# Substitutions in a nanobody against an XRE-family regulator

The target was the XRE-family helix-turn-helix domain of a DNA-binding transcriptional regulator from Actinomycetes.

Target sequence: MSRVRAAQLPPVAVRRSIRRRANASLRDMGLTLGVSPMTVLRWEHGTSEPRLENAIAYRRLLDALHEATR

Starting nanobody, numbered sequentially along the chain: EVQLVESGGGLVRAGGSLRLSCAASLRPSDYPIASLGWFRQDPGKEREFVAAIFWSLNVTSYPDSVKGRFTISKDNARNAVYLQMNNLKPEDTAVYYCAVGFLSSRRAESYDYWGQGTQVTVSS

The two are predicted to dock like this:
């Protein structure tokens, strides 16, 4: 699987929904991903997008949280 | 190399309780993305998901068959996870395995390291 496809993220509203359903705070997401909570907030609002490496990690985390809650 | 040691198994009557422990050591850089899970297995069958916790997120996951009866928790100081099993039923009889993965949840295939297992037997 190419790294570009592994970096594809769901729409911003879906990112927030997955986090909230998992009861994960922005701080918890940031600690897991190695970024600030404000960075995660910006990704959820679409005011910034993660670059390749962060996008891969964020996608993996979102997938894992979605699986854990559905 | 990750080593996982389960303990706390044994024989208990239906309705009873047991607490399983799993000691694990990971590199400090692994803990942010580590998931610790409990699975159980009867001979000749696939491993069944029992519980998982995302170490840094404190997010937990359970199948319906154990929800409300089993609780996974962690101890940062000891780098350990626990499975509190209450209101045990004969169908909970199995070998219980602790496992470690990275951004893993319910699928056994996503876990990279496994313990040797501890037997839990629930009698009528």
């Amino acid at each position: 699987m190419s790294r570009v496809r592994a970096a594809q993220l769901p729409p911003v509203a879906v990112r927030r929904s997955i986090r909230r359903r998992a009861n994960a705070s922005l701080r918890d997401m940031g600690l897991t991903l190695g970024v600030s909570p404000m960075t995660v907030l910006r990704w959820e609002h679409g005011t910034s997008e993660p670059r390749l490496e962060n996008a891969i990690a964020y996608r993996r985390l979102l997938d894992a949280l979605h699986e854990a809650t559905r | 190399e990750v080593q996982l040691v389960e303990s706390g198994g044994g024989l208990v009557r239906a309705g009873g309780s047991l607490r399983l422990s799993c000691a694990a050591s990971l590199r400090p850089s692994d803990y942010p993305i580590a998931s610790l899970g409990w699975f159980r297995q009867d001979p000749g069958k696939e491993r069944e998901f029992v519980a998982a916790i995302f170490w840094s997120l404190n997010v937990t996951s359970y199948p319906d068959s154990v929800k409300g009866r089993f609780t996974i928790s962690k101890d940062n100081a000891r780098n350990a996870v626990y499975l509190q099993m209450n209101n045990l039923k004969p169908e909970d009889t199995a070998v219980y395995y602790c496992a470690v993965g990275f951004l893993s949840s319910r699928r056994a295939e996503s876990y990279d390291y496994w313990g040797q297992g501890t037997q839990v037997t629930v009698s009528s």

All structures and outcomes here were predicted by computer, and none was confirmed by experiment.

Mutant 1. The binder substitutions Phe54 to Met and Val59 to Tyr in CDR2, with Leu103 to Thr in CDR3, were computed to be strongly unfavorable. In the starting design, which served as the reference, Phe54 lay against target Ala64, Leu65 and Ala68, Val59 against target Ala22 and Leu65, and Leu103 against target Arg60 and Leu61. The mutant had no reliable pose. Reshaping these largely nonpolar contacts together may have spoiled the fit.

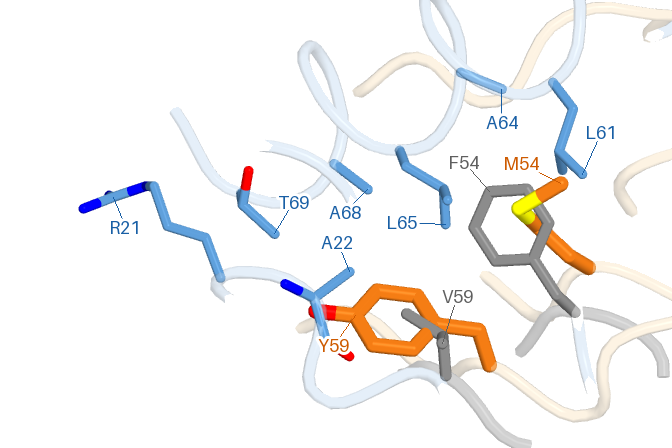
Binder Val59 to Tyr and Phe54 to Met near target Ala22, Ala64, Leu65 and Ala68, with old side chains gray, new ones orange and target residues blue. Here and below, any dashes link polar atoms that lie close in one sampled model; the discussion ignores those that don't recur across predictions.

Mutant 2. Changing Pro32 to Glu in the binder's CDR1 was computed to be unfavorable. The proline had rested on target Thr32, whereas the mutant could not be placed with confidence, so the contacts offered no explanation.

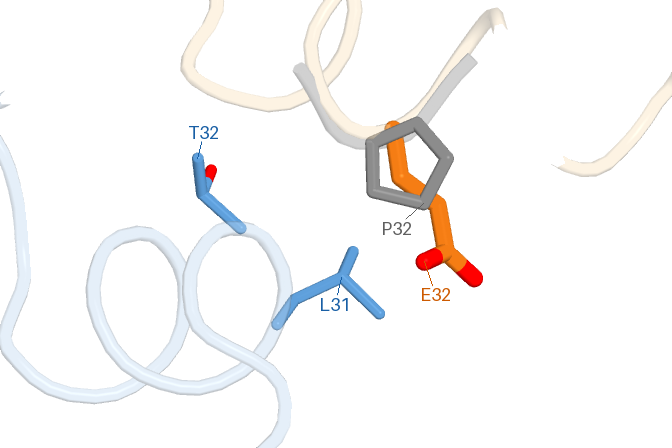
Binder Pro32 to Glu beside target Leu31 and Thr32.

Mutant 3. Binder Phe54 to Leu, Leu57 to Val and Phe102 to Arg together gave a very unfavorable computed result, with no dependable pose. Leu57 had covered target Asp28, Met29 and Thr32, and the backbone of Phe102 had hydrogen-bonded to target Arg60. Shrinking both CDR2 side chains may have left the target's helices poorly covered.

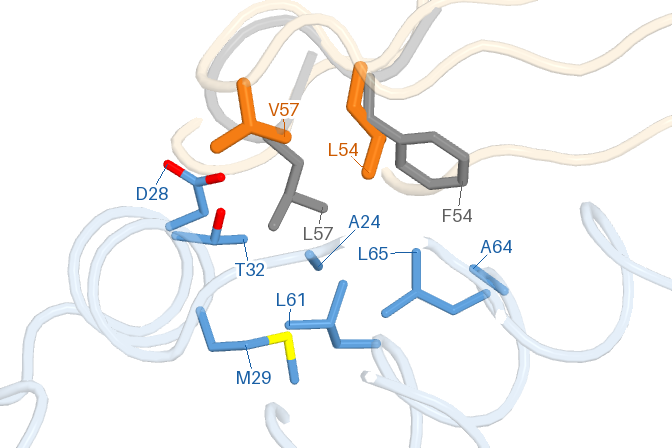
Binder Leu57 to Val and Phe54 to Leu, overlaid on the reference pose near target Asp28, Met29, Thr32 and Leu65.

Mutant 4. Binder Phe54 to Leu, Leu57 to Ile and Phe102 to Glu were likewise computed to be highly unfavorable. The pose was again uncertain. Neither restoring bulk at position 57 nor offering an acid near target Arg60 rescued a design lacking the Phe54 ring, though no substitution could be blamed individually.

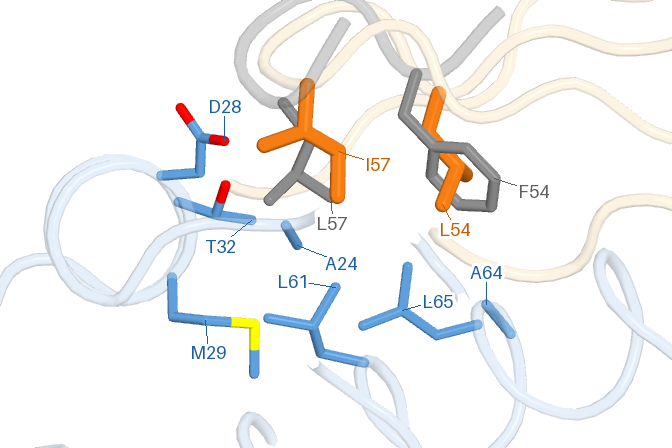
Binder Leu57 to Ile and Phe54 to Leu near target Asp28, Met29, Thr32 and Leu65.

Mutant 5. For binder Ser56 to Gln, Val59 to Met and Leu103 to Phe, the computed effect was strongly unfavorable. Ser56 in CDR2 had hydrogen-bonded to target Thr32, and the other two residues had made packing contacts. All three grew larger, so crowding was possible, but no trustworthy pose emerged to show it.

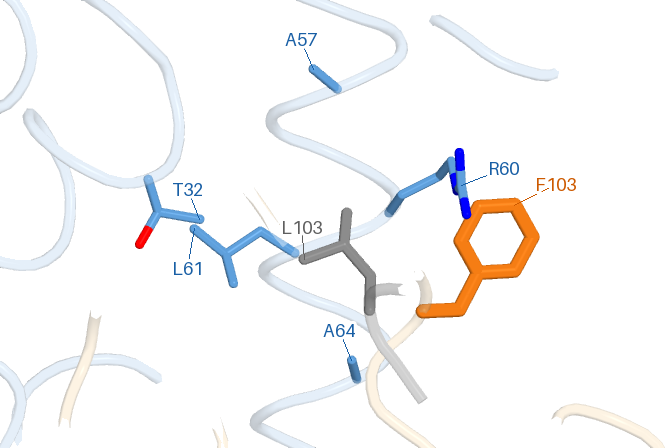
Binder Leu103 to Phe, superimposed on the reference pose near target Thr32, Ala57, Arg60 and Leu61.

Mutant 6. Arg107 to His, alone in the binder's CDR3, was computed to be very unfavorable. Arginine had lain against target Glu67, and without it the binding mode was unresolved. Histidine, shorter and mostly uncharged, probably made a poor partner for that acid.

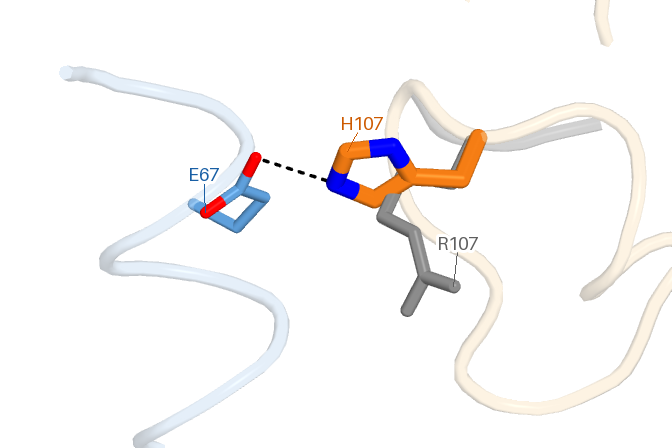
Binder Arg107 to His beside target Glu67.

Mutant 7. The binder combination of Pro32 to Ala, Leu57 to Phe and Phe102 to Arg was computed to be deeply unfavorable, and it yielded no clear pose. A rigid ring may have fitted badly where leucine had met target Asp28, Met29 and Thr32, but its effect was not isolated.

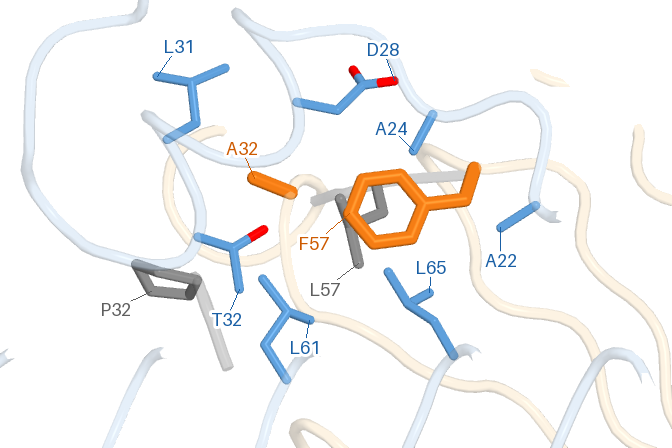
Binder Leu57 to Phe and Pro32 to Ala near target Asp28, Leu31, Thr32 and Leu65.

Mutant 8. Binder Pro32 to Glu and Ile33 to Gln in CDR1, joined by Leu103 to Pro, were computed to be favorable and formed the new reference. Both new CDR1 residues only grazed the target, while Pro103 kept leucine's contacts with target Arg60 and Leu61. The gains appeared elsewhere: binder Phe54 reached target Leu61, binder Leu57 reached target Leu65, and binder Ser105 hydrogen-bonded to the backbone of target Ala64. Since Glu32 had been unfavorable alone, its companions probably compensated, perhaps by reseating the loops.

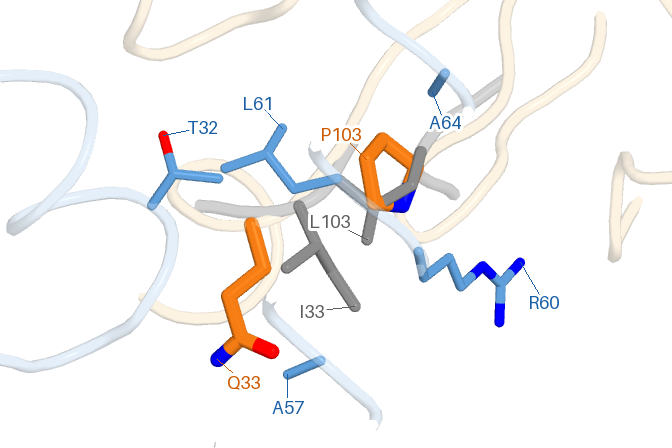
Binder Leu103 to Pro and Ile33 to Gln near target Thr32, Arg60 and Leu61.

Mutant 9. Substituting binder Arg107 to Trp had a severely unfavorable computed effect. In the reference, arginine formed a salt bridge with target Glu67, which neutral tryptophan could not replace, and the mutant's placement was uncertain. Together with the histidine result, this suggested a need for a long, positive side chain.

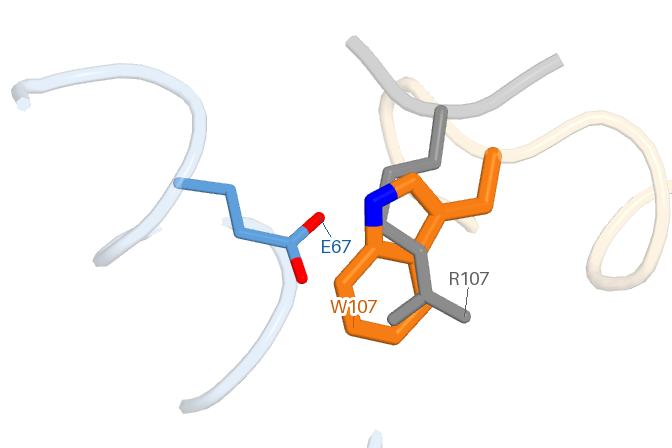
Binder Arg107 to Trp beside target Glu67.

Mutant 10. Binder Phe54 to Met, Pro103 to Val and Ser104 to Arg were computed to be strongly unfavorable, leaving no credible pose. Phe54 had spanned target Leu61, Ala64, Leu65 and Ala68, while Ser104 in CDR3 had merely brushed target Ala64. Loss of the ring or extra bulk beside the helix could each have contributed.

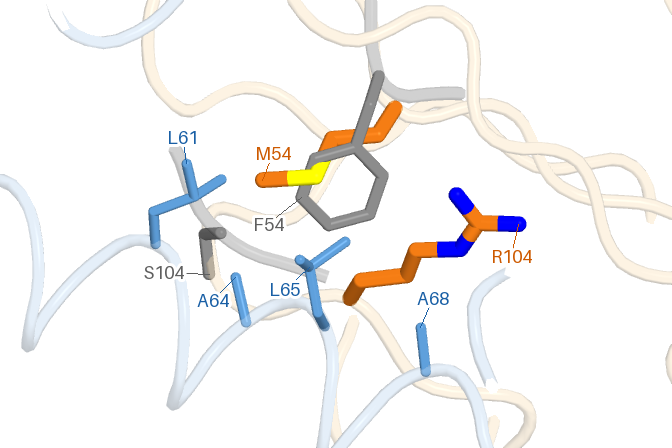
Binder Phe54 to Met and Ser104 to Arg near target Leu61, Ala64, Leu65 and Ala68.

Mutant 11. With binder Glu32 to Ala, Phe102 to Arg and Pro103 to Leu, the computed outcome was favorable, and this mutant became the reference. Ala32 remained marginal, and Leu103 packed where proline had. Arg102 kept the backbone hydrogen bond to target Arg60 despite bringing like charges close. Binder Gln33 now packed on target Thr32 and hydrogen-bonded to its backbone, and binder Ser105 settled against target Ala64. These gains may have outweighed the loss of contacts from binder Phe54, Leu57 and Ser105 to target Leu61, Leu65 and Glu67, respectively. Ala32 and Arg102 had also appeared in mutant 7, so their company evidently mattered.

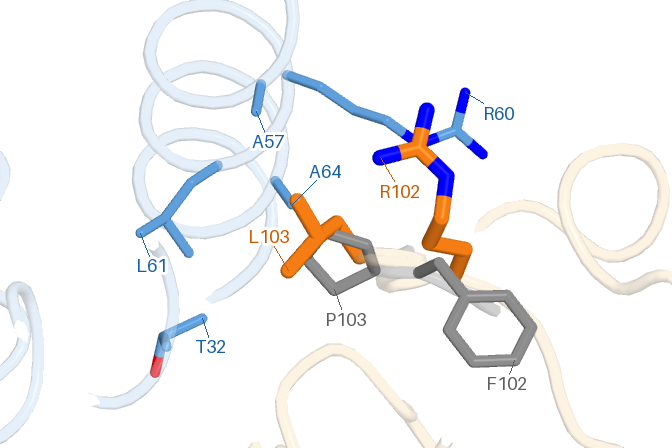
Binder Pro103 to Leu and Phe102 to Arg near target Ala57, Arg60 and Leu61.

Mutant 12. Binder Ser104 to His was computed to be very unfavorable. Serine had made only glancing contact with target Arg60 and Ala64, yet replacing it left the pose in doubt. The position may have offered little room, or serine may have supported the loop's shape.

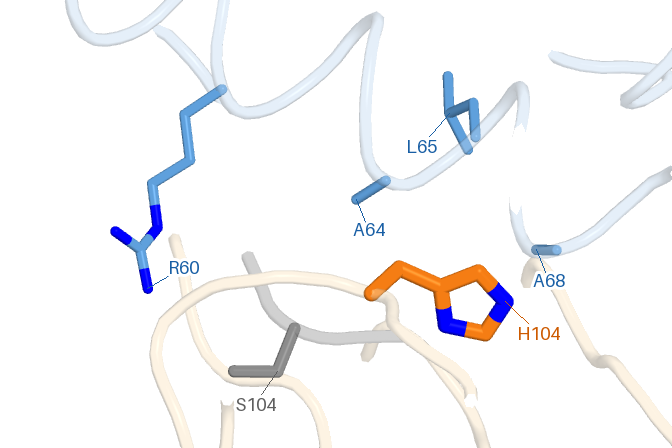
Binder Ser104 to His, laid onto the reference pose near target Arg60, Ala64, Leu65 and Ala68.

Mutant 13. Three binder CDR3 substitutions, Leu103 to Lys, Ser105 to Phe and Ser110 to Trp, were jointly computed to be highly unfavorable. Ser105 had hydrogen-bonded to the backbone of target Ala64 and Ala68, while Ser110 had only skimmed target Arg60. No convincing pose remained. Phenylalanine lacked serine's hydroxyl, and lysine put positive charge where leucine had met target Arg60 and Leu61, so several causes were plausible.

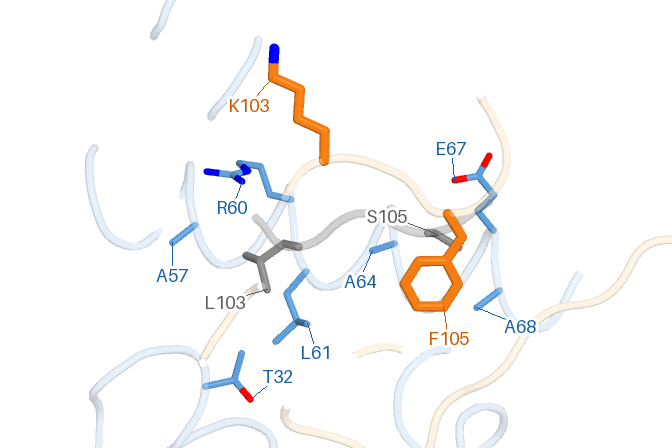
Binder Ser105 to Phe and Leu103 to Lys near target Arg60, Leu61, Ala64, Glu67 and Ala68.

Mutant 14. On its own, binder Ser56 to Gln was computed to be favorable, and it was carried into the reference. By this stage serine made only faint contact with target Asp28 and Thr32. The longer glutamine packed against target Leu31 and Thr32, apparently closing a gap. The result of mutant 5 therefore probably reflected its other substitutions or its earlier background.

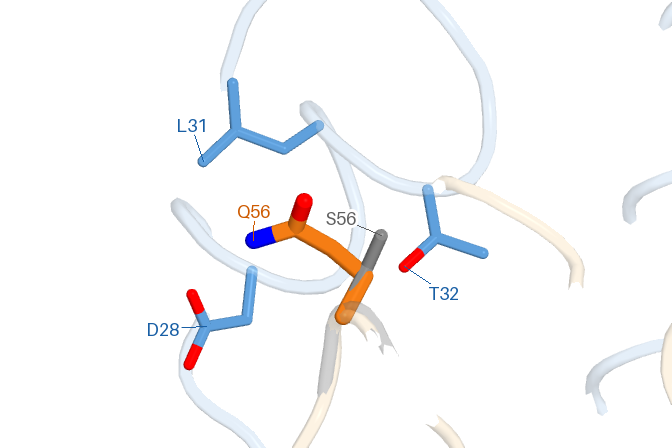
Binder Ser56 to Gln beside target Asp28, Leu31 and Thr32.

Mutant 15. Binder Gln33 to Asn, Leu103 to Phe and Ser104 to Asp produced a strongly unfavorable computed change. The shorter Asn33 lost the hydrogen bond to the backbone of target Thr32. Phe103 kept target Arg60 but traded Leu61 for Thr32 and Ala57, and Asp104 made no lasting contact. Binder Phe54 and Ser61 lost their packing and hydrogen bond, respectively, with target Ala68, and binder Gln56 left target Thr32. New contacts from binder Phe54 to target Leu61 and from binder Arg106 to target Glu67, a salt bridge, apparently did not compensate.

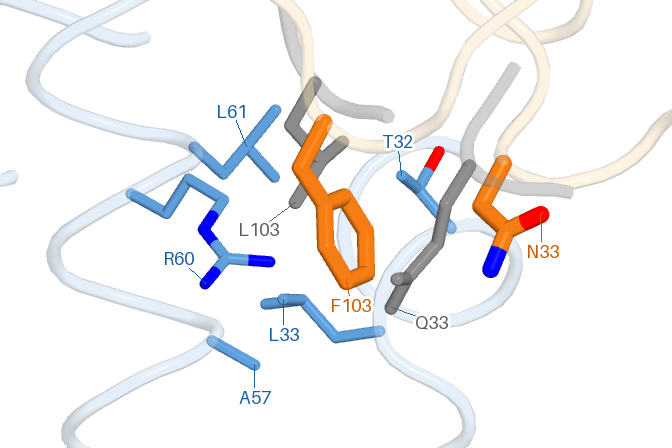
Binder Leu103 to Phe and Gln33 to Asn near target Thr32, Ala57, Arg60 and Leu61.

Mutant 16. The single binder substitution Gln33 to Leu was computed to be very unfavorable. Leucine had no amide to bond with the backbone of target Thr32 and scarcely reached that residue. Binder Phe54 also lost target Leu65, and binder Ser105 lost its hydrogen bond and packing with target Ala64, though it gained packing on Ala68. Glutamine thus seemed to help seat the wider interface.

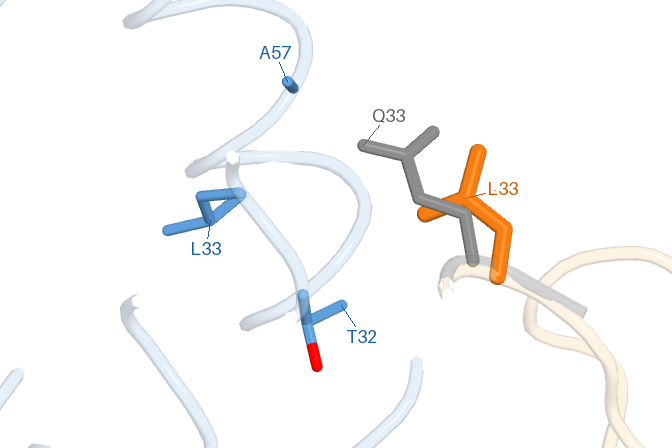
Binder Gln33 to Leu near target Thr32, Leu33 and Ala57.

Mutant 14 was the best design overall, with a confidently modelled interface, and it was computed to be far more favorable than the start. It carried Pro32 to Ala, Ile33 to Gln, Ser56 to Gln and Phe102 to Arg.

Final sequence: EVQLVESGGGLVRAGGSLRLSCAASLRPSDYAQASLGWFRQDPGKEREFVAAIFWQLNVTSYPDSVKGRFTISKDNARNAVYLQMNNLKPEDTAVYYCAVGRLSSRRAESYDYWGQGTQVTVSS

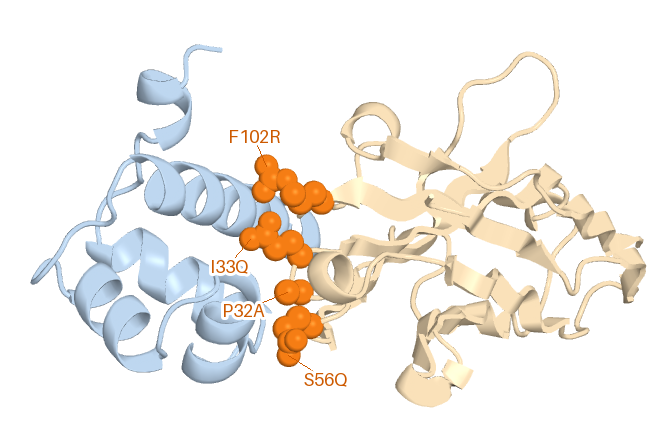
The final complex, with the target pale blue, the binder pale orange and side chains that differ from the start as orange spheres.

For this target, the predictions favored a nonpolar center bordered by polar contacts. Binder Phe54, Leu57 and Val59 converged on target Leu65, and leucine or proline at binder position 103 covered target Arg60 and Leu61. Every mutant altering that CDR2 trio was unfavorable, though always in combination. Around target Thr32, the predictions favored glutamine at binder positions 33 and 56, for hydrogen bonding with packing and for reach, respectively. Binder Ser61 and Ser105 supplied small hydroxyl side chains to the backbone around target Ala64 and Ala68, while Arg106 and Arg107 engaged target Glu67. Binder position 102 bonded through its backbone and could carry arginine. The clearest changes to avoid, by these predictions, were removing the charge of binder Arg107, making position 33 nonpolar and putting a bulky residue at position 104.